# Mutating an antibody Fv against a DUF7167 domain protein

A phenylalanine on a strand, flanked by helices rich in lysine and glutamate, marked this site on the DUF7167 domain-containing protein from unclassified Markadamsvirinae. All structures and outcomes below were computed predictions, with no experimental check.

Target, possibly one domain of the protein: MKKMFVIVSNGFAYADRAVDLDITEKEFKALPTKEQEERVRDAAAEYMDIWVETDGPTVLVYVSLGLVGCDQCTETDYTPAQWEKLYPEEREEHIIEKAWDCVDYFEVAAINEAALKNEHRGIH

Starting Fv: VH: EVQLVESGGGLVQPGGSLRLSCAASGFNFRYFSMSWVRQAPGKGLEWVSLIDVSGETNYADSVKGRFIISRDNSKNTLYLQMNSLRAEDTAVYYCARNRYNGRFDVWGQGTTVTVSS VL: DIQLTQSPSFLSASVGDRVTITCRASQGINDNLAWYQQKPGKAPKLLIYGASSLQSGVPSRFSGSGSGTEFKLTISSLQPEDFATYYCQQGYDDDSLTFGQGTRLEIK

Structure prediction before any mutation:
Amino acid sequence: MKKMFVIVSNGFAYADRAVDLDITEKEFKALPTKEQEERVRDAAAEYMDIWVETDGPTVLVYVSLGLVGCDQCTETDYTPAQWEKLYPEEREEHIIEKAWDCVDYFEVAAINEAALKNEHRGIH
Amino acid sequence: EVQLVESGGGLVQPGGSLRLSCAASGFNFRYFSMSWVRQAPGKGLEWVSLIDVSGETNYADSVKGRFIISRDNSKNTLYLQMNSLRAEDTAVYYCARNRYNGRFDVWGQGTTVTVSS
Amino acid sequence: DIQLTQSPSFLSASVGDRVTITCRASQGINDNLAWYQQKPGKAPKLLIYGASSLQSGVPSRFSGSGSGTEFKLTISSLQPEDFATYYCQQGYDDDSLTFGQGTRLEIK
Repeated sequence: MKKMFVIVSNGFAYADRAVDLDITEKEFKALPTKEQEERVRDAAAEYMDIWVETDGPTVLVYVSLGLVGCDQCTETDYTPAQWEKLYPEEREEHIIEKAWDCVDYFEVAAINEAALKNEHRGIH
Repeated sequence: EVQLVESGGGLVQPGGSLRLSCAASGFNFRYFSMSWVRQAPGKGLEWVSLIDVSGETNYADSVKGRFIISRDNSKNTLYLQMNSLRAEDTAVYYCARNRYNGRFDVWGQGTTVTVSS
Repeated sequence: DIQLTQSPSFLSASVGDRVTITCRASQGINDNLAWYQQKPGKAPKLLIYGASSLQSGVPSRFSGSGSGTEFKLTISSLQPEDFATYYCQQGYDDDSLTFGQGTRLEIK
């Protein structure tokens, strides 16, 4: 009986995470598509550590999946001065958007986490 | 930019063999199920085969035992080995990326296979 | 295999018309149905998935509905660029994906 997992990648080799959805493949397939997508995205988000750095020429959003030295980043369209002029909720929207831009994730069925790691060499 | 580019189509006699390739770029190829979908001249779409992230394969009954799907994740390439070709295998063959629930969200431009004496 | 039957097979309509295409499955497939648009000489393009979810970059005049065995694709105001063939596709059976036979939409 296969169980459902989510693999999350921020683009660094061997820094991928496997997240257990705690549901069988059969049970997952029975869910509405929107609920499937919500569970997968929520699981991916649980392992994303997100922060902002404003000490360069542009504001950067960083995403870590918990492996030291494997922090992905992406540029916003803003200088630090422009960033400070945004409303707090606008900054948050941009942070979330940019964080998700540097992450790939997808659901996969496997017997258990050990079997999944044997099949996917990039999992930490 | 996410791209899929097929190659390897051509003219082949019945009973012959042909190998199609699909070069993927702009995404982490190893994390996606991949399919071949074909379309005979003037006809609809027909799914041919799928290979998932673990390397498990599925085939349409019309090609089972004659076609072999495979992938090389180090080269970001999907393959379809077509053996014992028949006239009814004549089609444009598309490479397509699957999402979990079976939808095809990215497609190549297709490569044409013609099986004719 | 799960058979998908589209109706109509051919549809002629004017710019600005509201158009509906139906797809019926031979057994229940929950909401696991996708819609594709294909123009002559081009690869198909995903429009709708999960019966009603709009794919990114697809105009909002396209919408989908249904569950179980009956599904509909609706174009709320037909545009000249919507001339194409439309296919439904089920992903409920991971071992044997299938498409409908297609609906050709022509603009008068």

HC and LC mark the antibody's heavy and light chains, and unmarked residues belong to the target. Numbering runs sequentially along each chain. Each design was made from, and compared with, the best one so far, called the baseline.

At the start, HC Y31 lay against that phenylalanine, F106, while HC Y100 nestled among M4, F28, K29 and E107. HC E56 paired with K2, and LC D31 and LC Y49 met the helix bearing T33 and E37.

1. HC N28->I + LC N30->R + LC D31->L + LC G50->V was predicted to impair binding severely. The complex could not be placed reliably. HC N28 had hydrogen-bonded to D104, and LC D31 to the side chain and backbone of T33. Aliphatic side chains cannot make those bonds, a plausible cost, though no mutation was tested alone. The starting Fv remained the baseline.

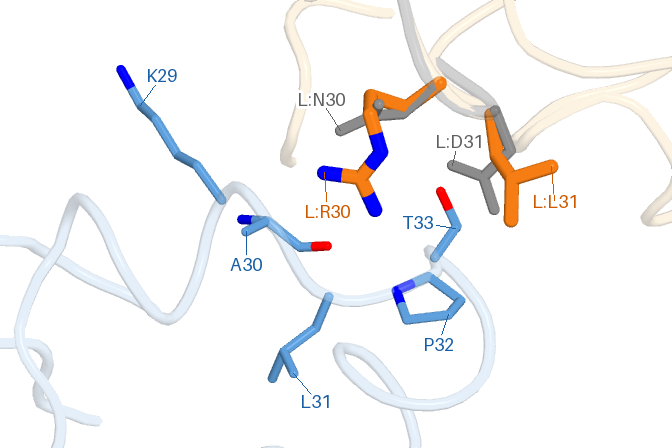
LC N30->R + LC D31->L overlaid on the baseline pose near K29, P32 and T33, with old side chains gray, new ones orange and target residues blue. In every panel, a dashed line is a polar contact in that particular model; the text goes by what most predictions agree on, which may be fewer bonds.

2. HC Y31->H left predicted binding essentially unchanged. The CDR-H1 tyrosine had touched I7, S9, D16 and F106 and hydrogen-bonded to D16. Histidine kept only F106, and the HC R103 salt bridge to E37 also disappeared. Ring contact with F106 may have been the part that mattered. The baseline stayed.

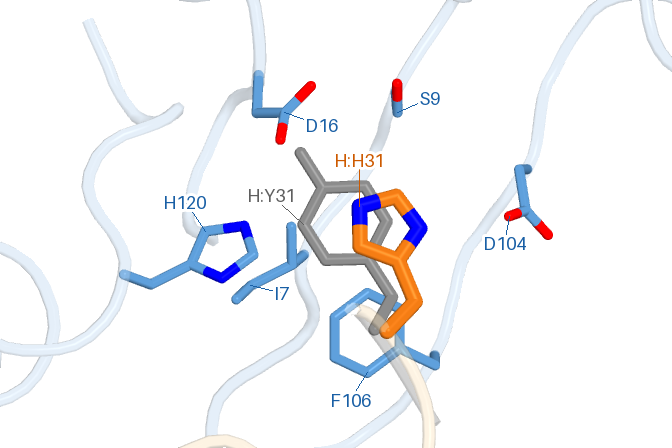
HC Y31->H among I7, S9, D16 and F106.

3. HC S54->D + HC R99->Q + HC Y100->W outperformed the baseline in silico. In CDR-H2, where serine had only grazed E119, aspartate formed a salt bridge with K2, lay against A110 and I111, and hydrogen-bonded to the I111 backbone. Tryptophan kept the tyrosine's partners and added E25, Q36 and A109, while HC position 99 remained marginal. The pose shifted, bringing HC D52 to K2 and HC Y31 to L116 but separating HC R103 from E37. Acids gathering around a lysine offered a reasonable explanation, although credit could not be divided. This became the baseline.

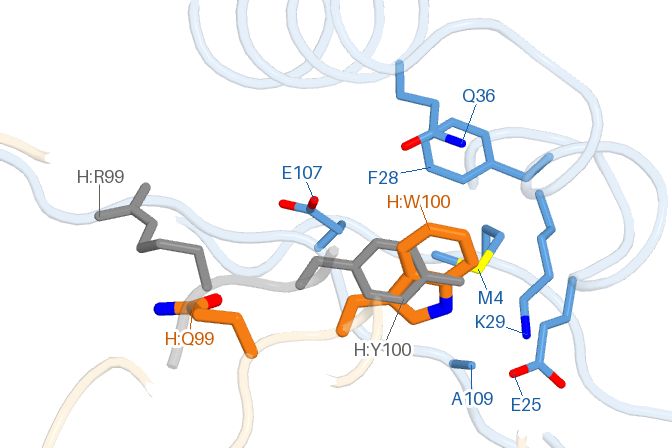
HC Y100->W + HC R99->Q with M4, F28, K29, Q36 and E107.

4. HC R30->K made no appreciable difference to predicted binding. Arginine had hydrogen-bonded to the backbone of A115 and L116. Lysine reached the K117 backbone instead, and HC Y31 lost its bond to L116. Either donor apparently served at this edge, and the baseline was kept.

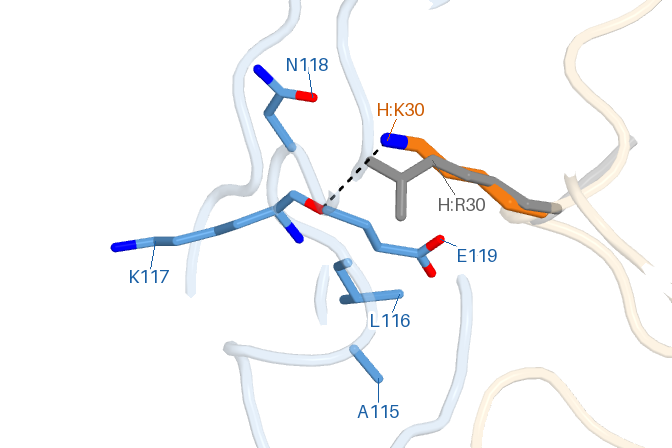
HC R30->K beside A115, L116 and K117.

5. With LC N32->P, predicted binding was weaker. Asparagine had merely brushed K29 and proline made no lasting contact, so the contacts explained little. Proline restricts the backbone and lacks an amide hydrogen, which may have disturbed CDR-L1 next to LC D31. The mutation was dropped.

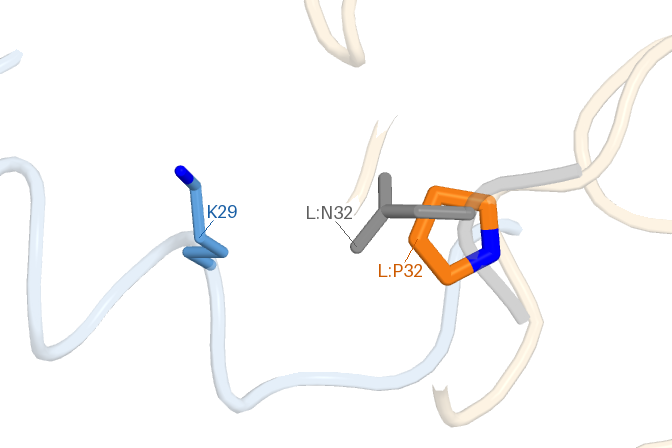
LC N32->P near K29.

6. HC Y31->I + HC D54->W + HC W100->E + LC G50->N was predicted to destabilize the complex greatly. No dependable binding mode emerged. The mutations removed the ring on F106 and an acid at K2, and put a negative charge where tryptophan had met the nonpolar M4 and F28 and the acidic E107. Any of these could have hurt, and none was retained.

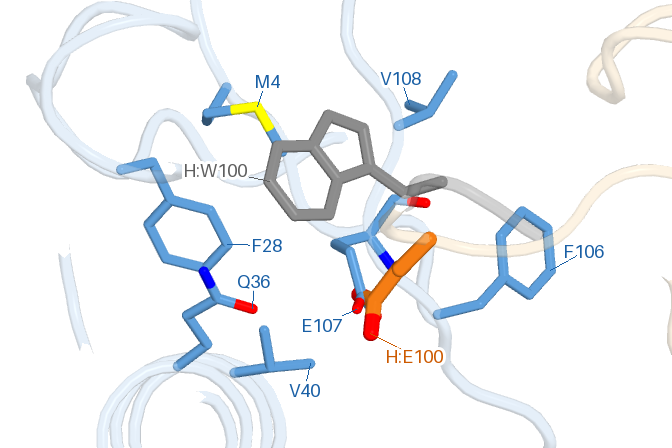
HC W100->E overlaid on the baseline pose among M4, F28, Q36 and E107.

7. HC Y31->R + HC F32->V + LC N30->R + LC G50->K underperformed by a wide margin in silico. Its placement on the target was uncertain. Both CDR-H1 rings had rested on F106, and trading them for a charge and a small side chain may have undone that hydrophobic contact. The new LC charges, near K29 and T33, could also have contributed. The baseline held.

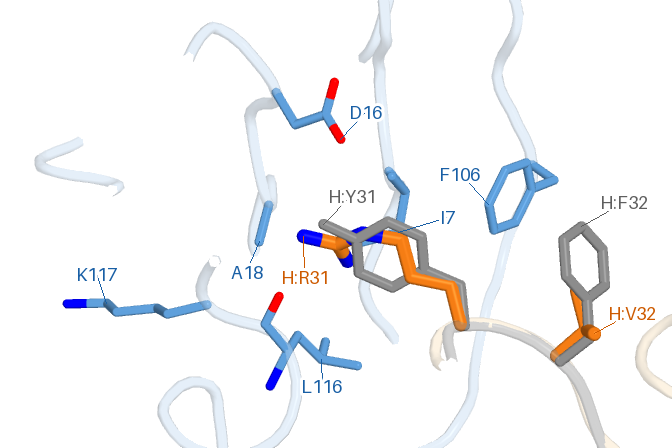
HC Y31->R + HC F32->V overlaid on the baseline pose near I7, D16, F106 and L116.

8. HC F32->I + HC Q99->E + LC G91->D was predicted to impair binding. Isoleucine still touched F106, but neither acid found a partner, where the old residues had skimmed F106 and K29. HC Y31 moved from L116 to H120 and HC V53 left V108, while HC N28 reached F106 and HC N101 bonded to Q36. Unpaired charges near an interface are costly to desolvate, one possible reason. The design was set aside.

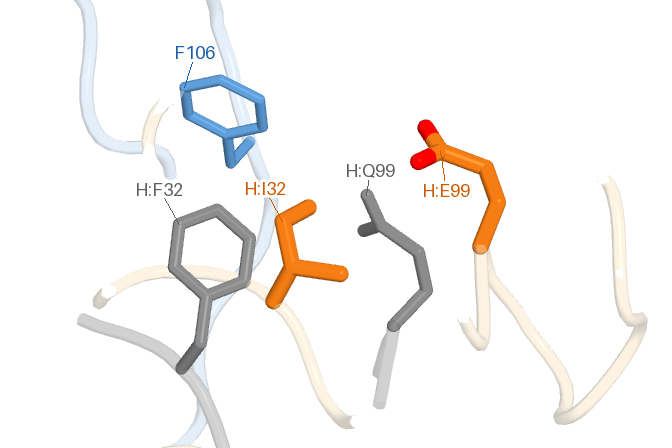
HC F32->I + HC Q99->E beside F106.

9. Predicted binding held level with HC Q99->M. Both side chains only skirted F106, so the more hydrophobic one apparently had little to gain. HC Y31 lost its bond to the L116 backbone without evident cost. Glutamine stayed.

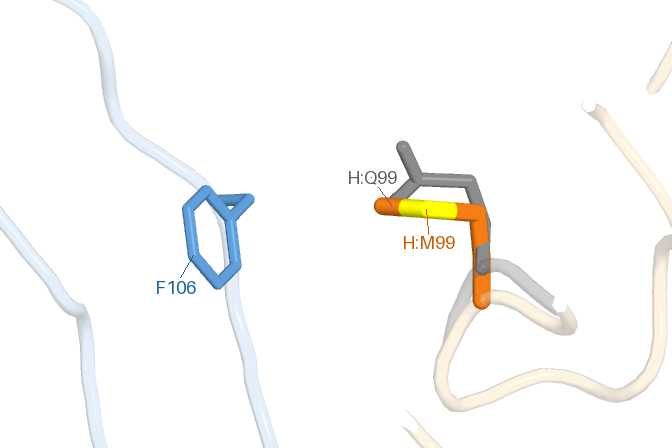
HC Q99->M near F106.

10. HC R30->N + HC D52->T + LC S52->R + LC G91->R performed on a par with the baseline in silico. Asparagine gave up the backbone bonds to A115 and L116, threonine lost the K2 salt bridge, and LC R52 found no partner. Contacts with L116 and V108 also faded, and HC D54 approached the like-charged E119. New hydrogen bonds, from the LC R91 backbone to K29 and from LC S53 to E37, may have compensated. Nothing was carried forward.

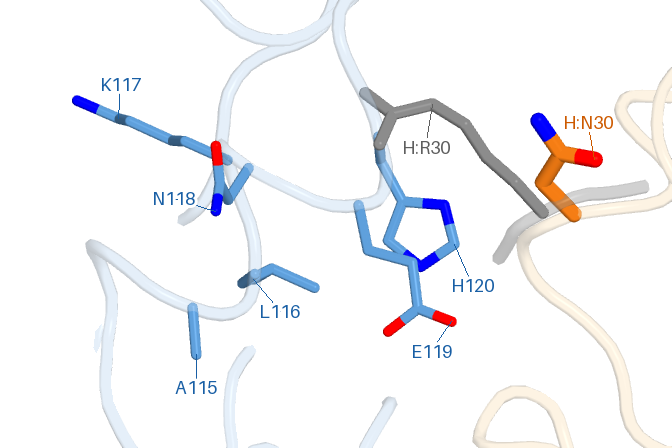
HC R30->N beside A115, L116, E119 and H120.

11. HC W100->V was predicted to improve binding. The smaller CDR-H3 residue kept M4, F28, K29 and E107, released E25, Q36 and A109, and gained V108. Hydrogen bonds from HC Y31 to L116 and from LC Y92 to K29 were lost. Since this mutation stood alone, it suggested that a compact, branched side chain fitted between helix and strand better than a broad ring. It entered the baseline.

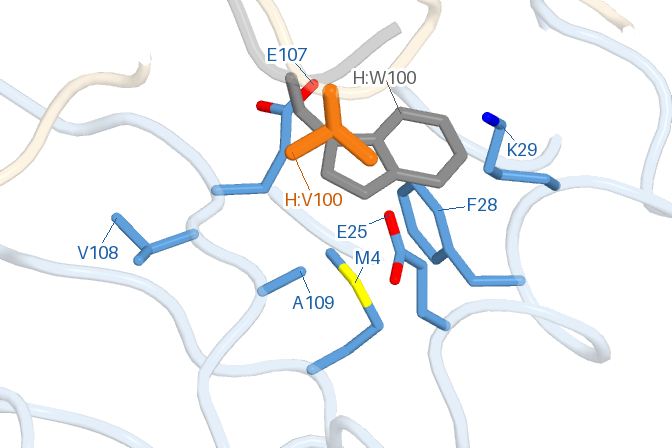
HC W100->V among M4, F28, K29, E107 and V108.

12. For HC E56->S + LC G50->K + LC S52->D + LC Y92->R, predicted binding was much weaker. Serine lost the K2 salt bridge, and LC D52 and LC R92 lacked even their predecessors' light contacts with K34 and K29. LC K50, replacing a glycine near T33, bonded to the backbone of the target's W100 and V103. The pose shifted and contacts with A110, I111 and L116 vanished, so those new bonds may have reflected displacement more than fit. The baseline was unchanged.

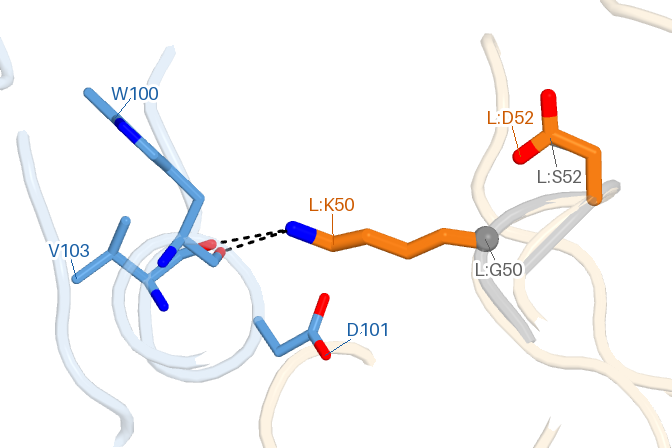
LC G50->K + LC S52->D near the target's W100, D101 and V103, with the earlier binder overlaid on the new pose.

13. HC R30->T + HC Q99->R + LC S53->M + LC Y92->L was predicted to stabilize the complex. Arginine formed a salt bridge with E107, which glutamine had hardly reached, and the HC V100 backbone bonded to E107 too. LC L92 made a backbone hydrogen bond to K29. Threonine surrendered the bond to L116, and methionine stayed peripheral. The starting Fv's HC R99 had lacked this bridge, so its value probably depended on the altered surroundings. All four mutations joined the baseline.

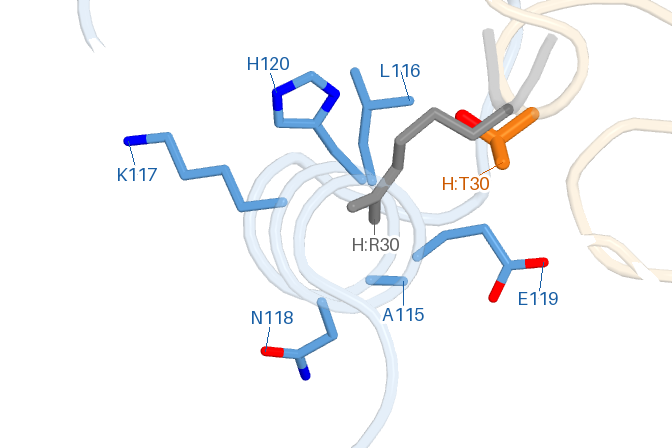
HC R30->T beside A115, L116 and H120.

14. HC F104->M was neutral in silico. Neither side chain at this CDR-H3 position engaged the target consistently, which fitted the outcome. Phenylalanine was kept.

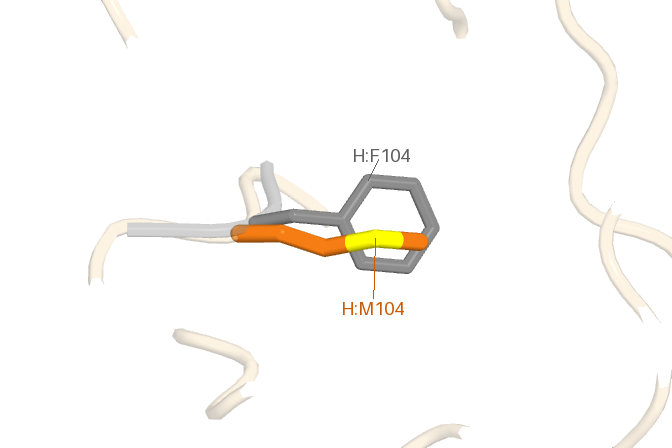
HC F104->M, with no target residue close enough to draw.

15. HC T30->R + HC R99->Q + HC V100->F + LC L92->Y underperformed in silico. HC R30 bonded to the K117 backbone and HC N101 to Q36, but the E107 salt bridge and the backbone bonds to E107 and K29 disappeared. Phenylalanine reached E25 and missed V108, much as tryptophan had, and LC D31 left P32. Loosening the hold on E107 was a plausible cause, though not an isolated one. The baseline stood.

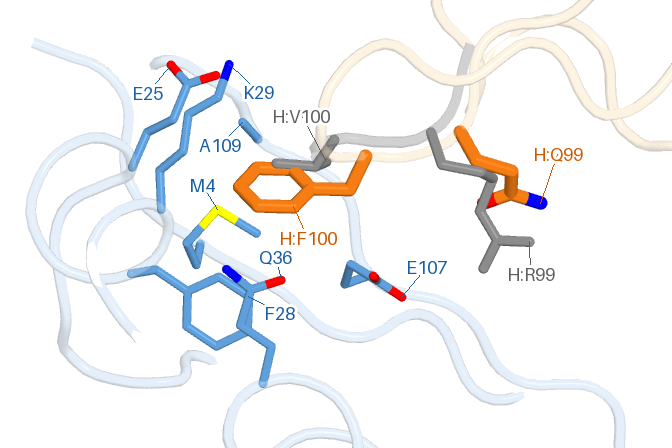
HC V100->F + HC R99->Q with M4, E25, F28, K29 and E107.

Design 13 was the best overall, with a confidently modelled interface and far stronger predicted binding than the start. Its net mutations were HC R30->T + HC S54->D + HC Y100->V + LC S53->M + LC Y92->L.

Final Fv: VH: EVQLVESGGGLVQPGGSLRLSCAASGFNFTYFSMSWVRQAPGKGLEWVSLIDVDGETNYADSVKGRFIISRDNSKNTLYLQMNSLRAEDTAVYYCARNRVNGRFDVWGQGTTVTVSS VL: DIQLTQSPSFLSASVGDRVTITCRASQGINDNLAWYQQKPGKAPKLLIYGASMLQSGVPSRFSGSGSGTEFKLTISSLQPEDFATYYCQQGLDDDSLTFGQGTRLEIK

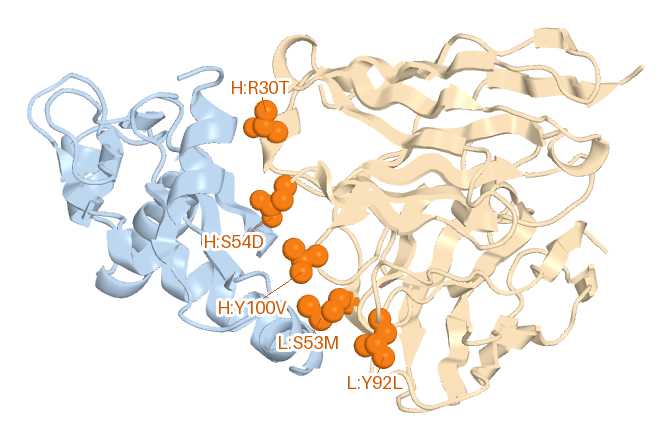
The final complex, with the target pale blue, the binder pale orange and side chains differing from the start as orange spheres.

The predictions favored a compact hydrophobic residue at HC 100 against M4, F28 and V108, the clearest gain from a lone mutation. Around it they favored arginine at HC 99 for E107, rings at HC 31 and 32 on F106, and acids at HC 52, 54 and 56 around K2, though HC D52 appeared replaceable. LC D31 and LC Y49 supplied hydrogen bonds to T33 and E37, while HC 30 tolerated varied polar residues.

They disfavored proline at LC 32 and, relative to valine, a bulky ring at HC 100. On evidence from combined mutations only, they also argued against acids at HC 99 or 100, removing the CDR-H1 rings, and enlarging LC G50, which accompanied a large predicted loss whenever it was tried.